Biochemist: One loop phenylalanine stands out on this target, with side chains from all three binder helices gathered around it. The target is phosphopantetheine adenylyltransferase from Nitrososphaerota, and its partner is a 76-residue minibinder.

Target: MARFSVVATGGTFDEIHAGHIALLQKAFEVGQKVIIGVSSDEFAYKNKGKKLNYDFEQRVQNLRKTIKAEFGDVDYVIAKLDNHFGPAVTTGDVQALVASSETQSKGGLLNEIRAEKGLKPVQVIAVDLVKAEDGQPISSSRIRRGEIDKQGRLLKDDSRGLNNS

Starting binder: GLEEVYRLLDDLYAAAGKGKSDKEIGKKMKAFFNALQSYLLANKDKLGLTEEEAMKEYQANMVMAAVAFMVFSSDN

Structure prediction before any mutation:
Amino acid sequence: MARFSVVATGGTFDEIHAGHIALLQKAFEVGQKVIIGVSSDEFAYKNKGKKLNYDFEQRVQNLRKTIKAEFGDVDYVIAKLDNHFGPAVTTGDVQALVASSETQSKGGLLNEIRAEKGLKPVQVIAVDLVKAEDGQPISSSRIRRGEIDKQGRLLKDDSRGLNNS
Amino acid sequence: GLEEVYRLLDDLYAAAGKGKSDKEIGKKMKAFFNALQSYLLANKDKLGLTEEEAMKEYQANMVMAAVAFMVFSSDN
């Protein structure tokens, strides 16, 4: 039985990789229903000018296929993350945030403000980053650059040799 | 109004992108949340919401803004 009725997590989910799977696995383990925030194209672009391989609709379609393949029929909704607030149409009170260990402190900021307003804290559940073969974190940027695959295996740098021949 | 809410949200995200301190981020987050609360309560009838529903929307958006901020601060 899942520990929380509703949990939230999020990402850009451009090149979906083992790190995203670990995050989602924890969310579905602890939450009966998961709200998954997915960056809009404009929001992702504002995140330090990242150029994505897939637009929002493609990223959502890829995410849904991945969730079905990895976790089966699980209860979730996708919420678009952009510069607009929107209705949390189907949510009850979100009880937990599932975040990477690098970003969990931002849940602390939320909880400070909630305490000032007399609201219960939201639990912050941290998930360690998944490391590639070189000991560095797997990331969509590294996959887009061709440094690693989605499981974090280092790709050979043979392209310079091929271009010279 | 709504324009002020979006301006404060943009200000919060700009500060996050520039790597501002947690104290400055917290201050901007608080400003955004206060403006959002005020907007939803002042406009609840226009939005078709009871006061209870408006507060529920406010609390949900607090959490989702925190999710957005975490995503904005990461490479994933």
């Amino acid at each position: 039985m899942a520990r929380f009725s509703v949990v939230a997590t999020g990402g850009t989910f451009d090149e979906i990789h083992a790190g995203h799977i670990a995050l989602l696995q924890k969310a579905f383990e602890v939450g009966q229903k998961v709200i998954i925030g997915v960056s809009s194209d404009e929001f992702a672009y504002k995140n330090k000018g990242k150029k994505l391989n897939y637009d929002f609709e493609q990223r959502v379609q890829n995410l849904r296929k991945t969730i079905k393949a990895e976790f089966g029929d699980v209860d979730y909704v996708i919420a678009k993350l952009d510069n607009h607030f929107g209705p949390a149409v189907t949510t009850g009170d979100v009880q937990a945030l599932v975040a990477s260990s690098e970003t969990q402190s931002k849940g602390g900021l939320l909880n400070e403000i909630r305490a000032e307003k007399g609201l219960k804290p939201v639990q912050v559940i941290a998930v360690d980053l998944v490391k590639a073969e070189d000991g560095q974190p797997i990331s969509s940027s590294r996959i887009r650059r061709g440094e690693i695959d989605k499981q974090g295996r280092l790709l050979k740098d043979d392209s310079r040799g091929l271009n010279n021949s | 109004g709504l324009e002020e809410v979006y301006r404060l949200l943009d200000d919060l995200y700009a500060a996050a992108g520039k790597g501002k301190s947690d104290k400055e981020i917290g201050k901007k987050m608080k400003a955004f949340f206060n403006a959002l609360q005020s907007y939803l309560l002042a406009n609840k009838d226009k939005l078709g919401l009871t006061e209870e529903e408006a507060m529920k929307e406010y609390q949900a958006n607090m959490v989702m803004a925190a999710v957005a901020f975490m995503v904005f601060s990461s490479d994933n």

Structural biologist: That is the target's Phe85. All structures and binding changes here are computed, with nothing measured at the bench. We compare each mutant with the parent, the best design so far. Mutated residues are the binder's, and the residues they contact are the target's.

Biochemist: Tyr6 lies against target Asn83, His84 and Phe85, and Met64 against Ile35. Would Tyr6→Ser with Met64→Trp bind better or worse?

Structural biologist: About the same in the prediction, so the parent stays. Trp64 extends to Gly37, Ala79 and Leu81, while Ser6 only grazes Phe85. A gain may offset a loss.

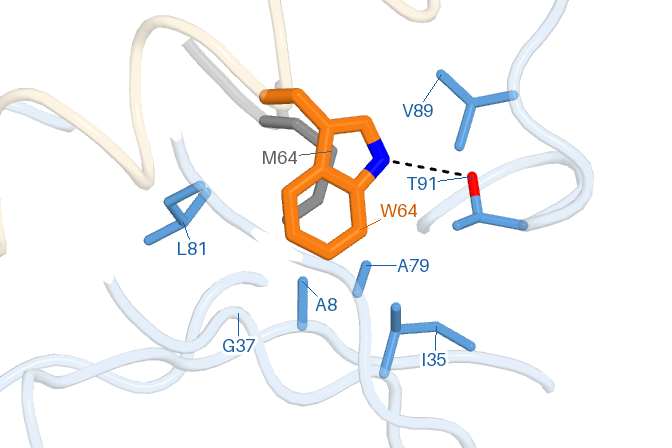
Met64→Trp, with the old side chain gray, the new one orange, and target residues including Ile35, Gly37, Ala79 and Leu81 blue. These views use one predicted model apiece and draw its polar contacts as dashes; the discussion ignores those that don't recur across predictions.

Biochemist: Leu9 touches target Asn83, and Tyr13 touches Phe43. Would Leu9→Glu with Tyr13→Gln hurt binding?

Structural biologist: No, it is predicted to help, and this becomes the parent. Glu9 meets His84 and Phe85, hydrogen-bonding to the latter's backbone. Gln13 bonds to Lys46 and the Asn83 backbone. The loop's backbone seems to welcome polar partners, though either mutation could be responsible.

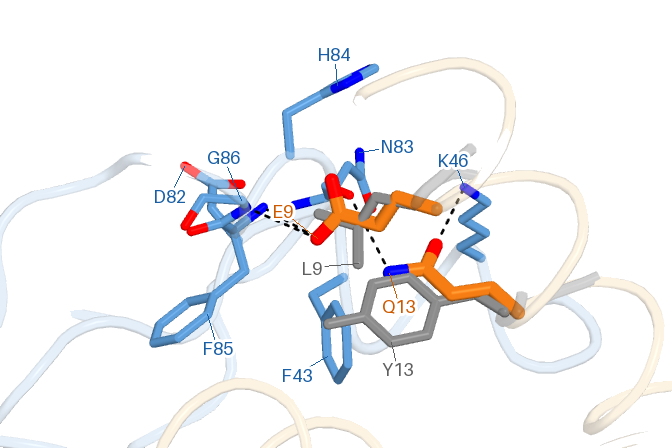
Leu9→Glu and Tyr13→Gln beside target Phe43, Lys46, Asn83, His84 and Phe85.

Biochemist: Asn34 hydrogen-bonds to target Lys117, and Val63 sits against Val94 and Leu97. Does Asn34→Gln with Val63→Gly weaken or strengthen binding?

Structural biologist: It weakens predicted binding, so neither is kept. Gln34 retains the bond, but Gly63 hardly reaches Leu97. Glycine probably leaves a hydrophobic gap and loosens the helix.

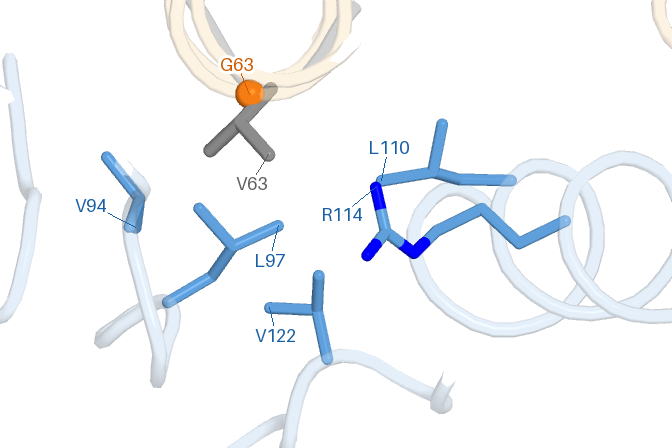
Val63→Gly near target Val94 and Leu97.

Biochemist: Gln13 bonds to target Lys46 and Asn83, while Met70 contacts Ala99, Thr103 and Lys106. Any penalty from Gln13→Glu with Met70→Trp?

Structural biologist: Yes, a predicted penalty, and the parent stands. Glu13 makes a salt bridge with Lys46 but loses the Asn83 bond. Trp70 shifts toward Thr9, Gly10 and Leu23, perhaps too bulky for methionine's place.

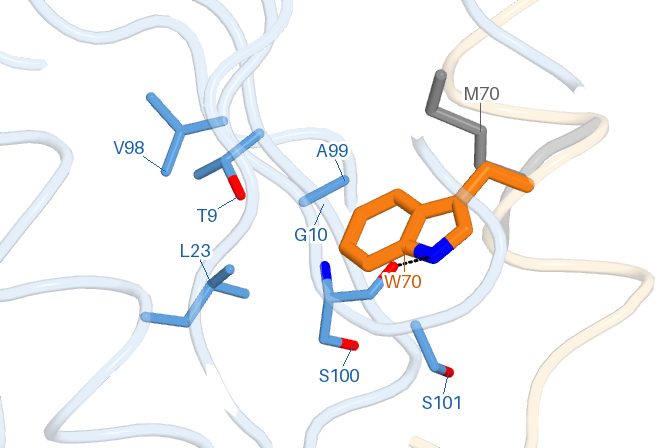
Met70→Trp among target Thr9, Gly10, Leu23 and Ala99.

Biochemist: Gly26 only brushes target Leu109 and Ile113, and Phe72 contacts Phe43, Lys46 and Asn47. Tell me whether Gly26→Lys with Phe72→Leu affects binding.

Structural biologist: It seems to: predicted binding improves, and both carry forward. Lys26 lies along Ile113 and forms salt bridges with Glu112 and Glu116, while Leu72 keeps Phe43 and Asn47. Complementing that acidic patch is a plausible reason, though the leucine may contribute.

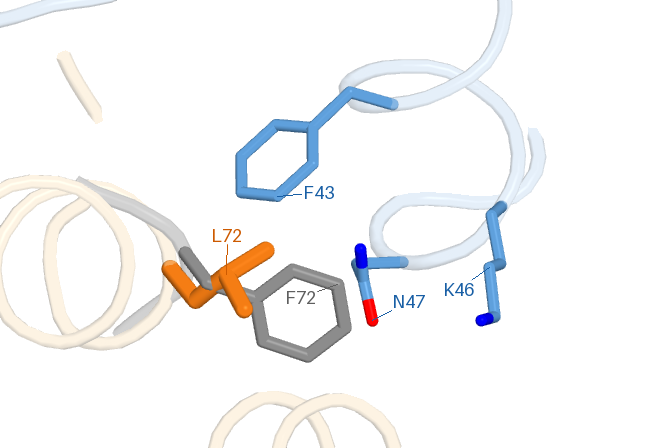
Phe72→Leu beside target Phe43, Lys46 and Asn47.

Biochemist: Tyr6 now rests on target His84 and Phe85, and Gln13 touches Phe43 and bonds to the Asn83 backbone. Is Tyr6→Glu with Gln13→Leu better or worse?

Structural biologist: Predicted to be worse, so we keep the parent. Glu6 holds His84 but leaves Phe85, and Leu13 keeps its neighbours without the hydrogen bond. Binder Leu2 and Asn61 also leave Phe85, so uncovering that ring may be the cost.

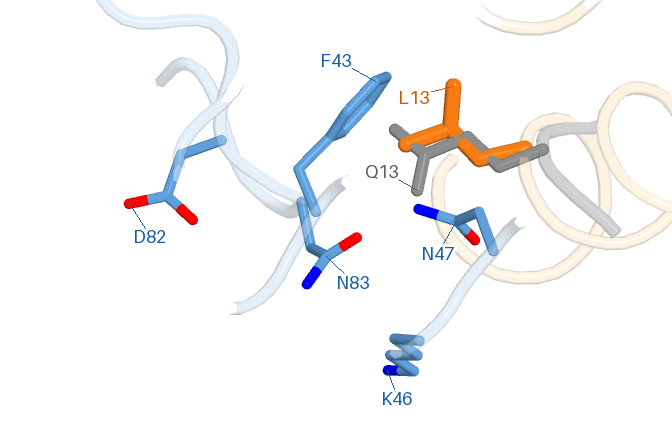
Gln13→Leu near target Phe43 and Asn83.

Biochemist: Asn61 touches target Phe85, and Val67 touches Leu81. Would Asn61→Ile with Val67→His hurt?

Structural biologist: No real effect is expected, and neither is adopted. Ile61 stays on Phe85. His67 reaches Ala8, Thr9 and Leu97, bonding to the Thr9 backbone, which may just repay the cost of burying a polar ring.

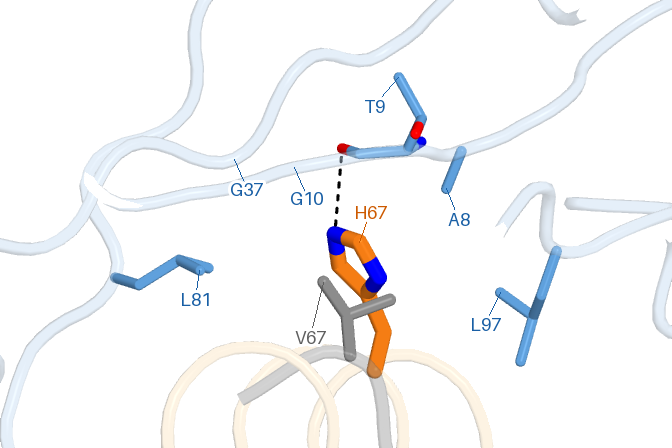
Val67→His among target Ala8, Thr9, Leu81 and Leu97.

Biochemist: Asp22 pairs with target Lys106 and touches Leu109, while Leu36 leans on Phe85. Does Asp22→Ile with Leu36→Pro weaken or strengthen binding?

Structural biologist: It greatly weakens modelled binding, and both are dropped. Ile22 finds no lasting partner, so the salt bridge is gone. Pro36 still meets Phe85, but proline lacks a backbone amide hydrogen and probably disrupts the second helix.

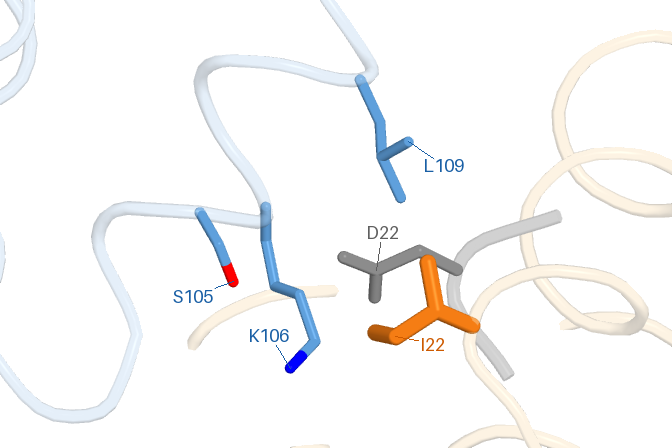
Asp22→Ile near target Ser105, Lys106 and Leu109.

Biochemist: Met62 nestles against target Leu110 and Leu119, and Asp75 hydrogen-bonds to Ser139 and Ser141. Any penalty from Met62→Arg with Asp75→Asn?

Structural biologist: Yes, a large predicted one, so the parent remains. Arg62 gives up hydrophobic contact and brings positive charge near Arg114, where repulsion is likely. Asn75 abandons the serines for Glu102, which could also matter.

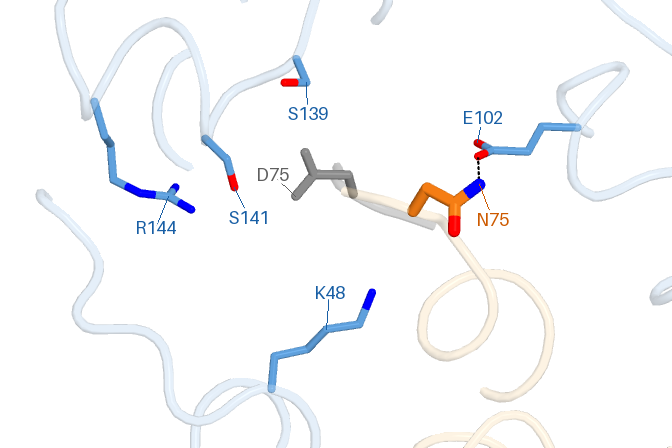
Asp75→Asn with target Glu102, Ser139 and Ser141.

Biochemist: Lys26 bridges target Glu112 and Glu116 and touches Ile113, while Leu72 meets Phe43 and Asn47. Tell me whether Lys26→Arg with Leu72→Tyr matters.

Structural biologist: It seems to: computed binding weakens, and neither stays. Arg26 keeps only Glu112, while Tyr72 adds a bond to the Asn47 backbone. Lysine may fit the acidic patch better, or binder position 72 may prefer something smaller.

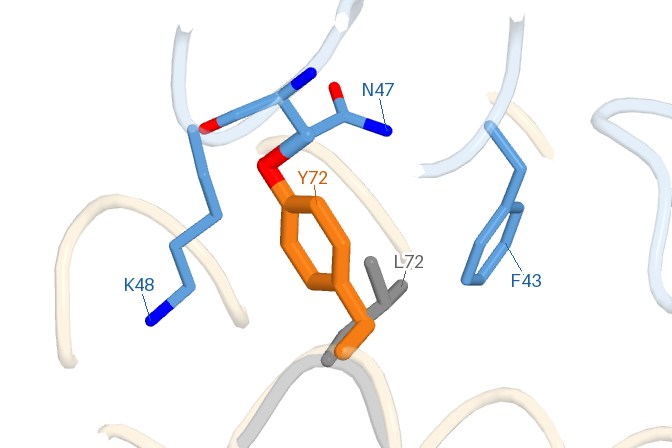
Leu72→Tyr beside target Phe43, Asn47 and Lys48.

Biochemist: Tyr39 contacts target Phe85, and Val63 contacts Val94. Would Tyr39→Glu with Val63→Glu bind better or worse?

Structural biologist: Worse, by prediction, so the parent holds. Glu39 loses regular contact with the target. Glu63 bonds to the Val94 backbone, but that probably cannot pay for a charge in greasy surroundings.

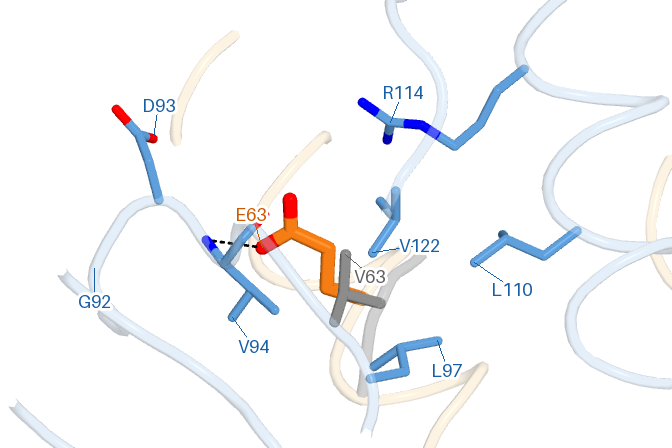
Val63→Glu near target Val94, Leu97 and Leu110.

Biochemist: Tyr6 covers target His84 and Phe85, and Lys26 spans Glu112, Ile113 and Glu116. Would Tyr6→Thr with Lys26→Ala hurt?

Structural biologist: Yes, it's predicted to hurt, and both are set aside. Thr6 merely skims His84, and Ala26 skims Leu109 and Ile113. The short side chains forfeit aromatic contact and salt bridges, and either loss could explain it.

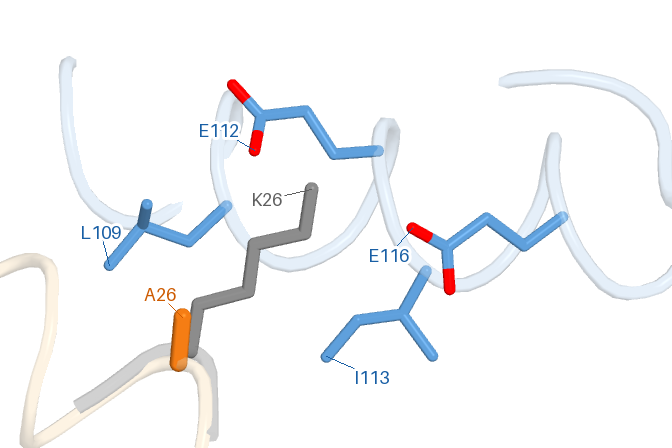
Lys26→Ala facing target Leu109, Glu112, Ile113 and Glu116.

Biochemist: Ile25 rests on target Leu109, and Met70 lies among Leu97, Ala99, Thr103 and Lys106. Does Ile25→Arg with Met70→Tyr weaken or strengthen binding?

Structural biologist: It weakens it in the prediction, leaving the parent in place. Arg25 approaches Lys106, which loses its salt bridge to binder Asp22. Tyr70 bonds to the Lys106 backbone but leaves Ala99 and Thr103. Repulsion and a poorly fitting ring are both plausible.

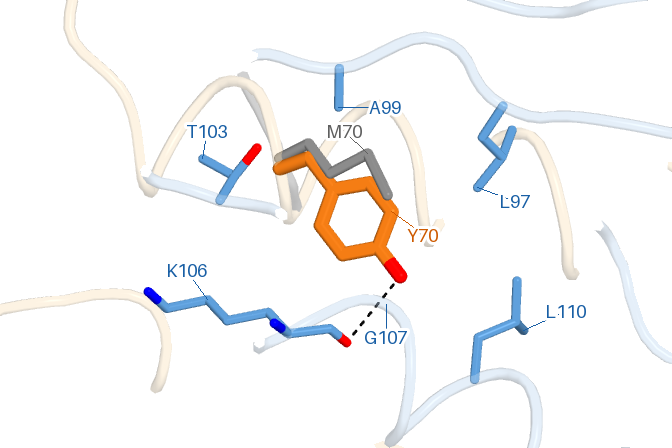
Met70→Tyr among target Leu97, Ala99, Thr103, Lys106 and Gly107.

Biochemist: Glu9 bonds to the target's Phe85 backbone, Asp10 to Lys46 and His84, and Lys30 touches Ile113 and pairs with Glu116. Any penalty from Glu9→Lys, Asp10→Tyr and Lys30→Gly together?

Structural biologist: Yes, a computed penalty, so none is retained. Lys9 bonds to the His84 backbone instead, Tyr10 hydrogen-bonds to Lys46, and Gly30 scarcely meets Ile113. The lost salt bridges probably matter, as may glycine's flexibility within a helix.

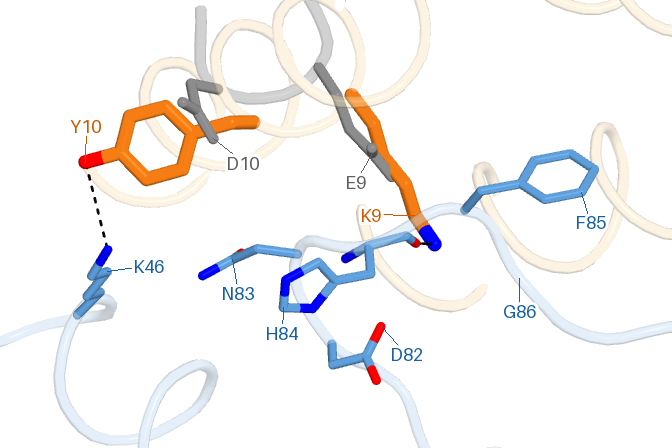
Glu9→Lys and Asp10→Tyr beside target Lys46, Asn83, His84 and Phe85.

Biochemist: Ile25 still touches target Leu109, and Met70 occupies its pocket by Ala99. Tell me whether Ile25→Leu with Met70→Glu affects binding.

Structural biologist: It appears to: modelled binding weakens, and the parent stays. Leu25 makes only glancing contact. Glu70 bonds to the Gly107 backbone but loses Ala99, and binder Asn76 lets go of Phe13, His17 and His20. Burying a carboxylate is a likely cost.

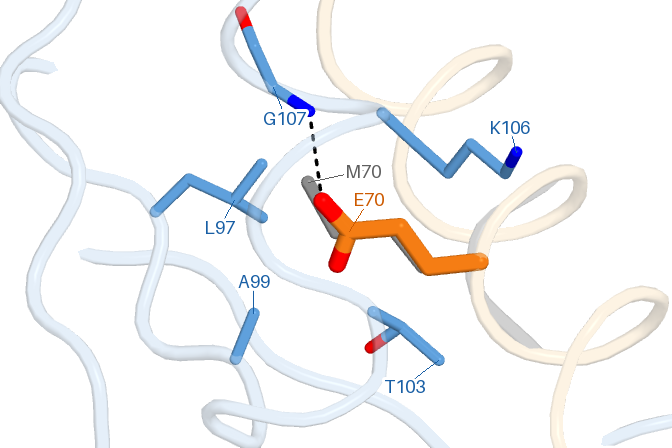
Met70→Glu among target Leu97, Ala99, Thr103, Lys106 and Gly107.

Biochemist: Gln13 touches target Phe43 and bonds to Asn83, with Ile25 on Leu109. Would Gln13→Tyr with Ile25→His bind better or worse?

Structural biologist: Better, the prediction says, making this the parent. Tyr13, the starting residue, lies against Phe43 and Asn83, and His25 hydrogen-bonds to Lys106. The ring may offer a broader surface, which would suggest the earlier gain owes more to Glu9 than Gln13, but no mutant separates them.

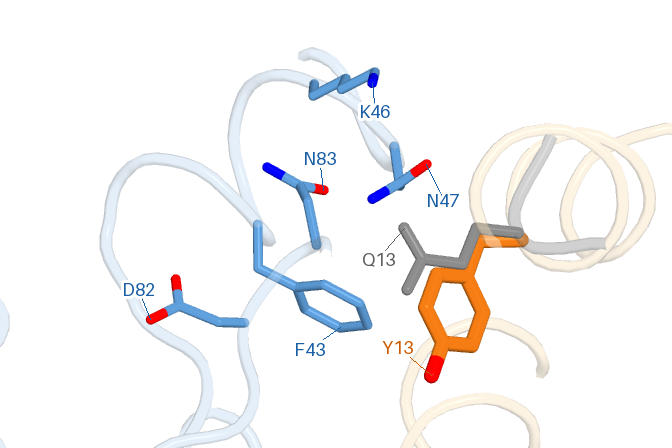
Gln13→Tyr near target Phe43, Lys46 and Asn83.

Biochemist: Lys30 contacts target Ile113 and Glu116, and Phe69 leans on Lys106. Would Lys30→Arg with Phe69→Val hurt?

Structural biologist: No, little change is predicted, and the parent is retained. Arg30 keeps the Glu116 salt bridge and Val69 still meets Lys106, so each apparently does much of the old job.

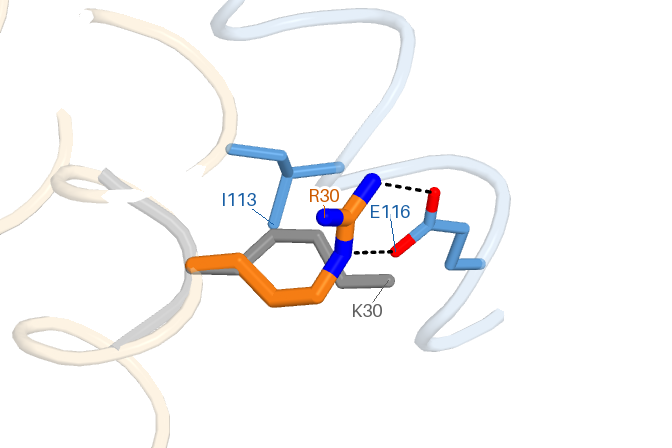
Lys30→Arg beside target Ile113 and Glu116.

Biochemist: His25 bonds to target Lys106, Tyr58 touches Lys117, and Phe69 touches Lys106. Do His25→Ile, Tyr58→Phe and Phe69→Val together weaken or strengthen binding?

Structural biologist: They strengthen predicted binding, and all are kept. Ile25 regains Leu109 while touching Lys106, and Phe58 and Val69 keep their lysine partners. Restored hydrophobic contact may help, but histidine also appears in an improved mutant, so the contacts don't settle the cause.

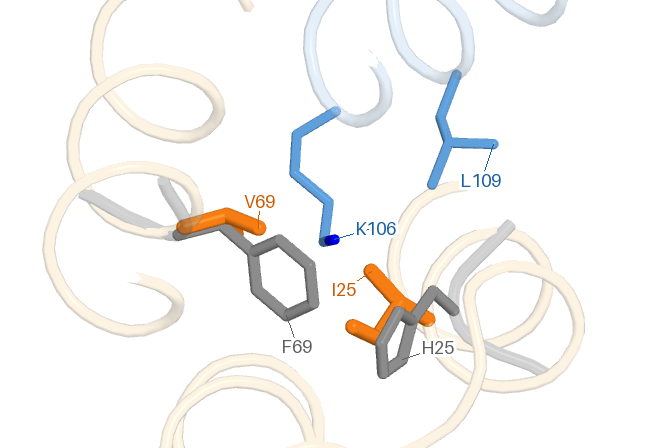
His25→Ile and Phe69→Val near target Lys106 and Leu109.

Biochemist: Which design comes out best overall?

Structural biologist: That one, predicted to bind far better than the start. Its net mutations are Leu9→Glu, Gly26→Lys, Tyr58→Phe, Phe69→Val and Phe72→Leu.

Its sequence: GLEEVYRLEDDLYAAAGKGKSDKEIKKKMKAFFNALQSYLLANKDKLGLTEEEAMKEFQANMVMAAVAVMVLSSDN

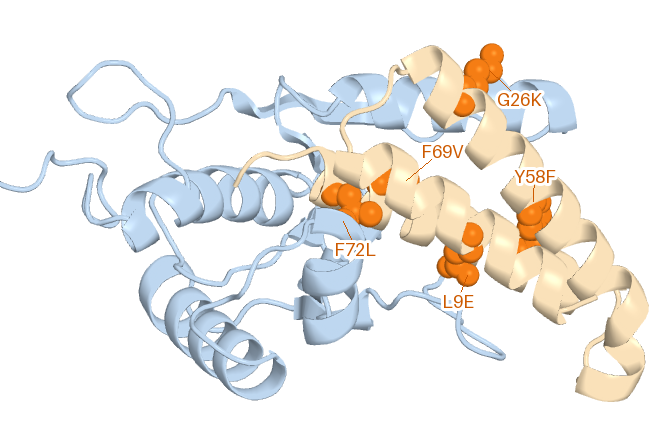
The final complex, with the target pale blue, the binder pale orange and side chains that differ from the start as orange spheres.

Biochemist: So what does this target want from a binder?

Structural biologist: The mutations come in groups, so individual preferences are inferences. Around target Phe85, the predictions favor hydrophobic cover from binder Tyr6, Leu36 and Tyr39, with Glu9 bonding to the loop backbone. Nearby, binder Asp10 pairs with target Lys46, and binder Tyr13 and Leu72 lie against target Phe43.

Along the target helix from Lys106 to Lys117, they favor a nonpolar strip of binder Ile25, Met29, Phe33 and Met62, edged with matching charges: Asp22 for target Lys106, and Lys26 and Lys30 for target Glu112 and Glu116. Toward target Val94, Leu97 and Ala99, they favor a compact hydrophobic residue at binder position 63 and a flexible methionine at 70.

The predictions disfavor mutants with arginine at binder position 25 or 62, next to the target's positive charges, with glutamate at 63 or 70, or with an aromatic ring at 70. They also argue against putting glycine or proline at helical positions that face the target.